# Mutating a nanobody against a HIT family protein

The target is a HIT family protein from Gammaproteobacteria.

Target sequence: MSEFELDSRLATDSVLVAEGPLSQVRLMNDERYPWLILVPRLSGVTEWIDLDGEQQDKLRTELNRACKALKGTDGVEKINIGSLGNIVRQLHFHVIGRHVGDPAWPGPVWGQGQAHRFDPEVLAERVALWKERLGYSPQP

Starting nanobody, numbered sequentially along the chain: EVQLVESGGGVVQPGGSLRLSCVASRIRYSSAVMAWYRQTPGNQRDWLATITRYGETNYADSVKGRFTVSRDNAKNTVYLQMNSLRPEDTALYYCRDLFFGYWGQGTLVTVSS

All structures and binding effects here come from computation, not from measurement.

## 1. Ala32Glu

Ala32Glu in CDR1 is predicted to bind more loosely than the starting nanobody, which remains the template (the best design so far). The alanine rests against target Glu31, whereas the glutamate variant cannot be placed reliably on the target. A longer, polar side chain may fit poorly here, but there are no dependable new contacts to check that against.

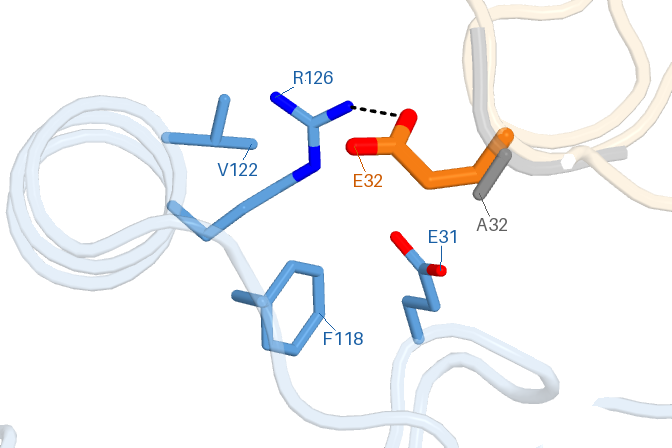
Ala32Glu, with the old side chain in gray, the new one in orange, and target Glu31, Phe118, Val122 and Arg126 in blue. Each close-up shows one of several predicted models, with close polar atoms joined by dashes; the text goes by what most predictions agree on, which may be fewer bonds.

## 2. Asn58Asp

With Asn58Asp in CDR2, the nanobody is expected to bind far less readily. Asn58 only grazes target Gly101, Asp102 and Trp105, and the variant yields no trustworthy model of the complex. Aspartate is nearly the same size as asparagine, so I suspect the cost comes from putting a negative charge near target Asp102.

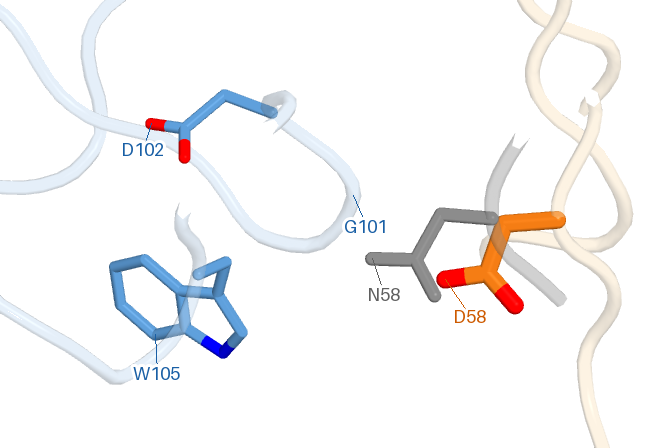
Asn58Asp beside target Gly101, Asp102 and Trp105.

## 3. Phe99Tyr

Against the template, Phe99Tyr in CDR3 wins on predicted binding by a wide margin. The phenylalanine sits against target Pro34, Arg126, Leu129 and Trp130. Tyrosine keeps all of those but Leu129, adds target Glu31, Tyr33 and Phe118, and hydrogen-bonds to Trp130.

Nearby, binder Arg96 gains a salt bridge to target Glu77 and a hydrogen bond to the backbone of target Gly75, while the backbone of binder Leu98 bonds to target His99. My reading is that the hydroxyl adds a polar anchor without sacrificing the ring, helping the whole loop settle. This variant becomes the template.

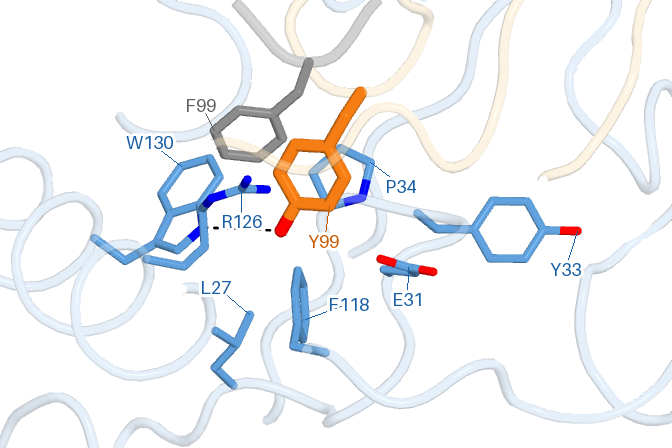
Phe99Tyr among target Leu27, Glu31, Tyr33, Pro34, Phe118, Arg126 and Trp130.

## 4. Ala32Ser

Ala32Ser comes out as a probable impairment in the model. Serine keeps alanine's contact with target Glu31 and even hydrogen-bonds to its backbone, but neighboring binder Val33 loses contact with target Pro103. Satisfying the hydroxyl may shift CDR1 at the expense of packing, so an extra hydrogen bond need not be a net gain. Alanine stays.

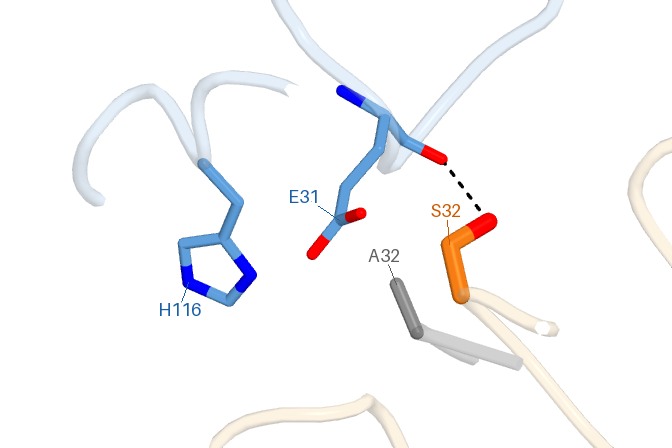
Ala32Ser with target Glu31 and His116.

## 5. Phe100Ser

Phe100Ser in CDR3 is computed to be looser than the template. The phenyl ring lies against Arg126, Leu129 and Trp130 on a target helix, while serine merely brushes target Thr73 and Asp74. A small polar group presumably cannot replace the nonpolar surface that the ring buries, and the template keeps Phe100.

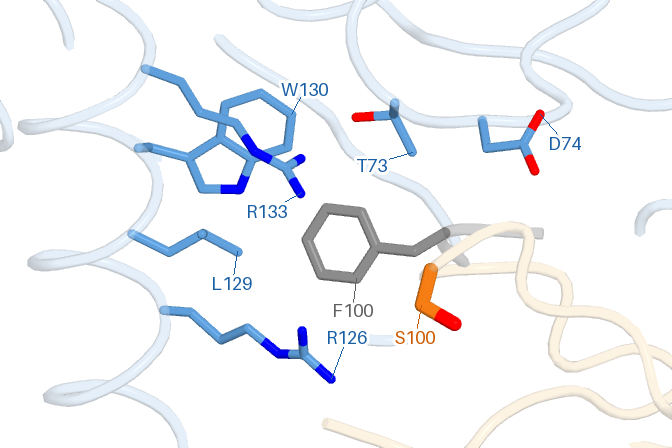
Phe100Ser with target Thr73, Asp74, Arg126, Leu129, Trp130 and Arg133.

## 6. Gly101Asn

Carrying Gly101Asn in CDR3, the binder is predicted to engage the target much less readily. Its glycine makes only glancing contact with target Asp74 and His99, and the asparagine variant has no reliable docked arrangement. Glycine may matter here because it takes up little room or allows backbone angles that other residues disfavor.

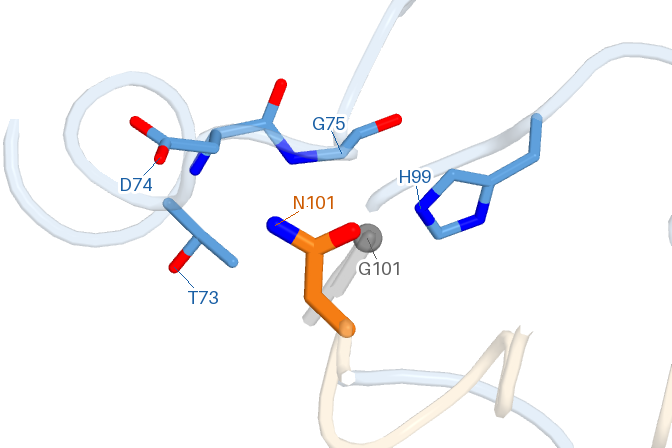
Binder mutation Gly101Asn near target Thr73, Asp74, Gly75 and His99.

## 7. Leu98Gln

Compared with the template, Leu98Gln in CDR3 loses on modelled binding. Leucine contacts target His99 and Asp102, and its backbone hydrogen-bonds to His99. Glutamine still touches and bonds to His99 but gives up Asp102. Binder Val33 also loses target Pro103, and binder Arg96 loses its bond to the target Gly75 backbone. The branched, nonpolar leucine seems better at keeping the surrounding interface seated.

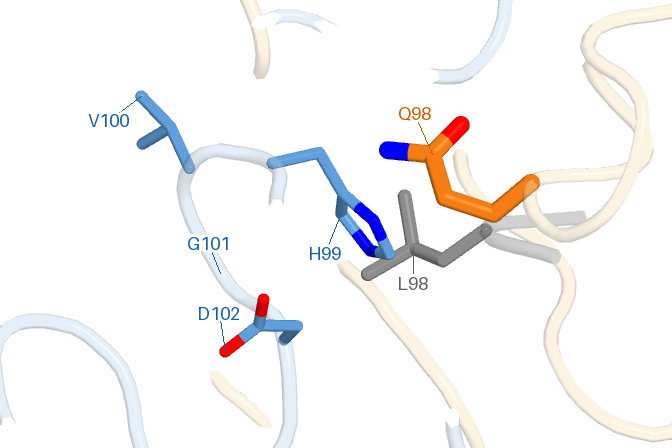
Leu98Gln alongside target His99, Val100, Gly101 and Asp102.

## 8. Tyr29Asn

For Tyr29Asn in CDR1, the prediction is a wash. Both side chains only skim target Val122 and Arg126, which likely explains why the ring can go at little cost. Binder Thr52 picks up a contact with target His116 to no evident benefit, and Tyr29 stays in the template.

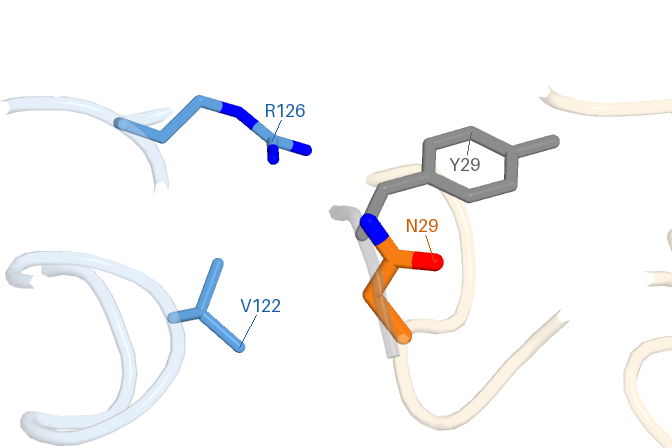
Tyr29Asn near target Val122 and Arg126.

## 9. Val33His

Val33His in CDR1 gives a complex predicted to be far looser than the template's. Valine nestles against target Arg32 and Pro103, while histidine contacts target Glu31 instead. There are gains elsewhere: binder Arg53 touches target Glu31 and forms a salt bridge with Asp119, and binder Tyr102 hydrogen-bonds to target Arg133.

However, binder Trp47 comes off target Val100 and Gly101, and binder Thr50 loses its hydrogen bond to that glycine's backbone. The larger ring appears to push the nanobody off this target loop, which the new polar contacts do not make up for.

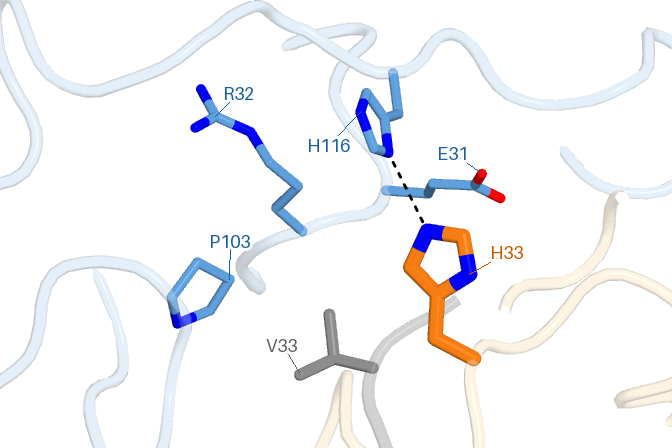
Val33His with target Glu31, Arg32, Pro103 and His116.

## 10. Thr50Gln

After Thr50Gln in CDR2, the nanobody is expected to bind less readily. Threonine sits against target Gly101 and hydrogen-bonds to its backbone, whereas glutamine hardly touches target His99 and Gly101. Binder Val33 also loses target Arg32 and Pro103, and binder Trp47 loses target Val100. Glutamine can donate hydrogen bonds too, but it is probably too long for such a close approach.

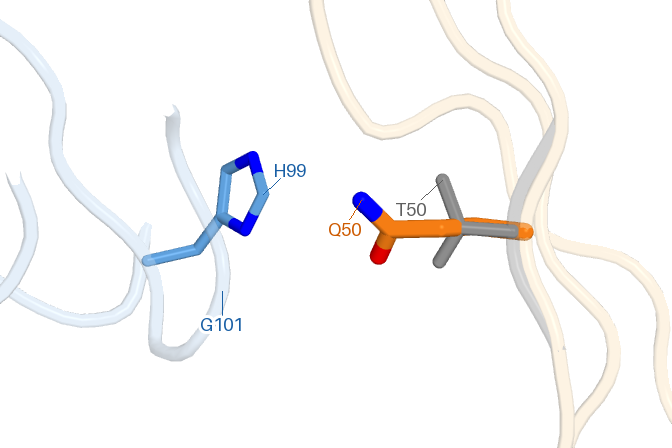
Thr50Gln near target His99 and Gly101, with the old binder overlaid on the new pose.

## 11. Gly101Tyr

Set against the template, Gly101Tyr loses heavily on computed binding. Where the binder's glycine scarcely reaches target Asp74 and His99, tyrosine presses against target Thr73, Asp74 and Val76. Those added contacts do not explain the loss. As with asparagine, fitting a side chain here may strain CDR3.

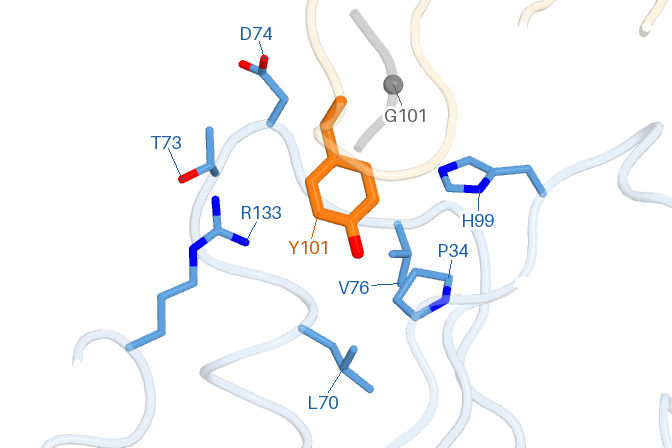
Binder mutation Gly101Tyr among target Pro34, Leu70, Thr73, Asp74, Val76, His99 and Arg133.

## 12. Ala32Arg

Ala32Arg is modelled as a severe impairment. Alanine's contact with target Glu31 gives way to a complex with no dependable geometry, even though arginine might look like a natural partner for that glutamate. With acidic, neutral polar and basic replacements all faring worse, the position seems to need something small and nonpolar.

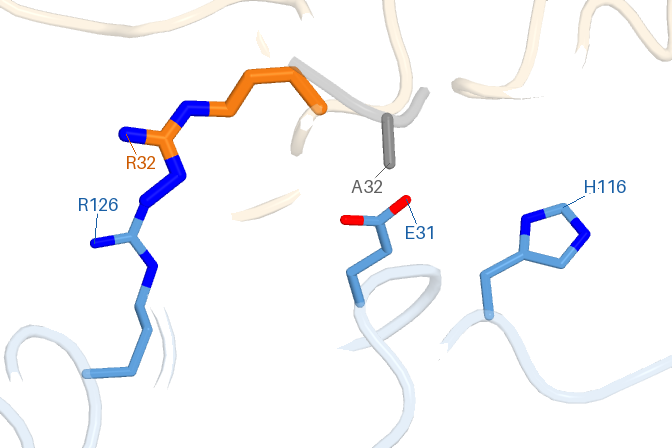
Ala32Arg with target Glu31, His116 and Arg126.

## 13. Gly101Thr

Gly101Thr is predicted to bind much more loosely than the template. Threonine trades glycine's faint contacts with target Asp74 and His99 for a faint one with target Arg133. Binder Trp103 now meets target Asp74, but the salt bridge from binder Arg96 to target Glu77 breaks. Three quite different side chains all cost a great deal here, suggesting that the loop's fit depends on glycine itself.

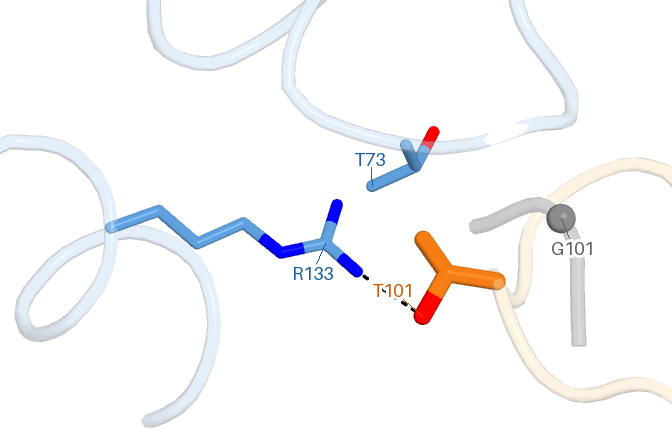
Binder mutation Gly101Thr near target Thr73 and Arg133, with the old binder overlaid on the new pose.

## 14. Tyr54Arg

With Tyr54Arg in CDR2, the nanobody is expected to bind more readily. Both side chains lean on target His116, and the only change elsewhere is that binder Arg96 loses its hydrogen bond to the target Gly75 backbone, so the contacts do not account for the gain. A nonaromatic chain may simply fit beside the histidine more easily. The template now carries Arg54 along with Tyr99.

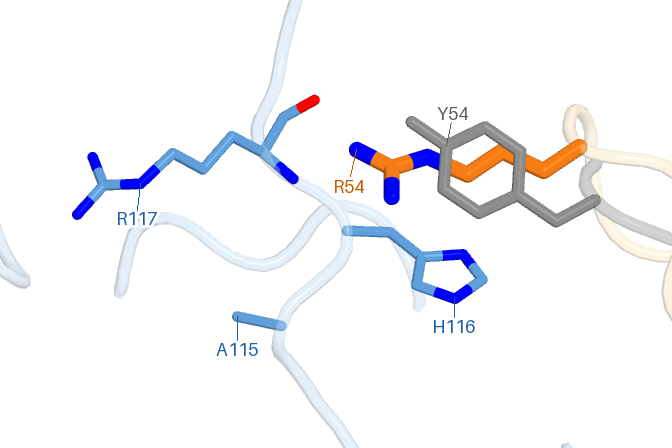
Tyr54Arg beside target Ala115, His116 and Arg117.

## 15. Arg54Leu

Against the updated template, Arg54Leu likely ties on predicted binding. Leucine contacts target His116 just as arginine does, though binder Phe100 loses touch with target Trp130. The tie argues against positive charge as the source of arginine's advantage over tyrosine, since an aliphatic side chain seems to serve as well. Arg54 is retained.

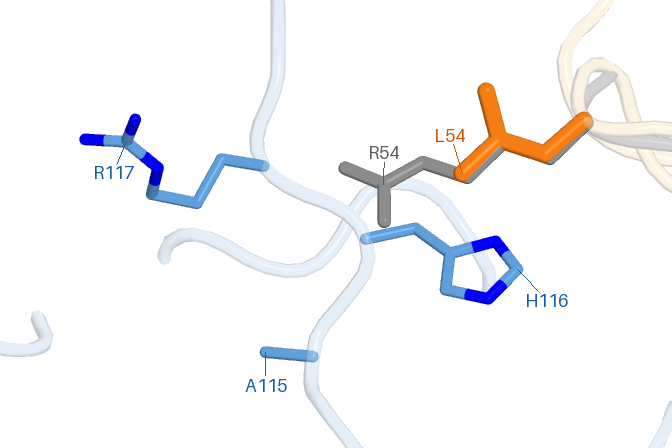
Arg54Leu beside target Ala115, His116 and Arg117.

## 16. Arg96Asn

Arg96Asn in CDR3 registers as a large predicted impairment. Arginine lies against target Glu77 and His99 and forms a salt bridge with the glutamate, while asparagine makes no lasting contact with the target. Binder Val33 also loses target Pro103, and binder Phe100 loses target Trp130 and Arg133. Arginine's reach and charge probably help hold the wider interface in place.

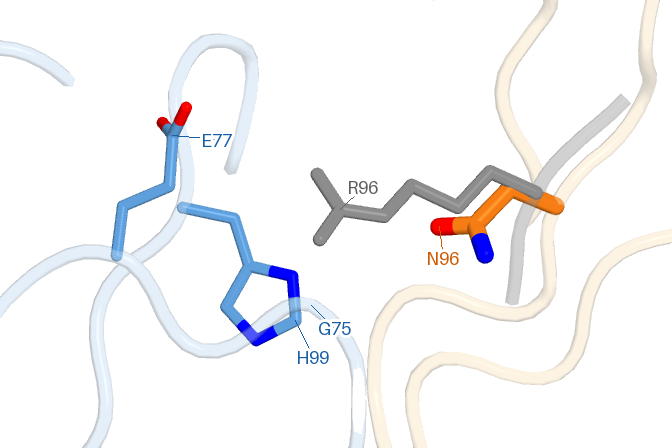
Arg96Asn with target Gly75, Glu77 and His99.

## What this target wants from a binder

The best design carries Phe99Tyr and Tyr54Arg and is predicted to bind far better than the starting nanobody, with a confidently modelled interface.

Final sequence: EVQLVESGGGVVQPGGSLRLSCVASRIRYSSAVMAWYRQTPGNQRDWLATITRRGETNYADSVKGRFTVSRDNAKNTVYLQMNSLRPEDTALYYCRDLYFGYWGQGTLVTVSS

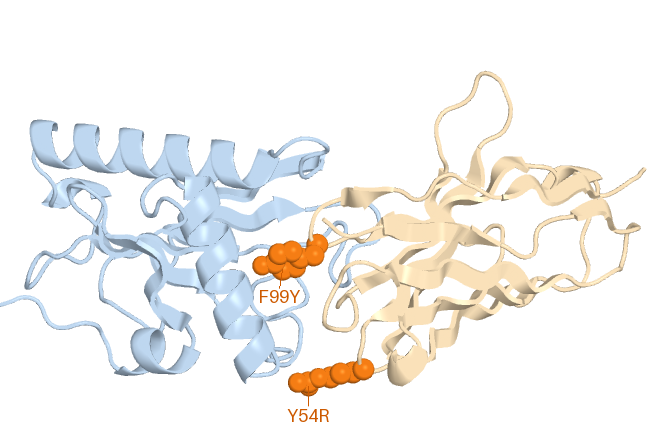
The whole final complex, with the target in pale blue, the binder in pale orange, and binder Arg54 and Tyr99 as orange spheres.

The predictions favor an interface built around CDR3. At binder position 99 they prefer tyrosine, which fits among target Tyr33, Pro34 and Phe118 and hydrogen-bonds to Trp130. Around it they favor aromatic Phe100 on the target helix, nonpolar Leu98 against target His99, and the long, positive Arg96 paired with target Glu77. Binder position 101 does best as glycine, despite making little contact.

Outside CDR3, they favor compact residues where the proteins approach closely: binder Ala32 against target Glu31, Val33 against target Arg32 and Pro103, and Thr50 bonded to the target Gly101 backbone, which framework Trp47 also contacts. There is more freedom at binder position 54, where arginine beats tyrosine and leucine matches arginine, and at position 29, which tolerates asparagine.

The changes they disfavor are extra bulk or polarity at binder positions 32 and 33, a longer side chain at 50, an acid at 58, polar replacements at 98 and 100, a short neutral residue at 96, and every side chain tried at 101. Several variants gain a contact and still lose on predicted binding, so judge a mutation by what happens across the whole interface.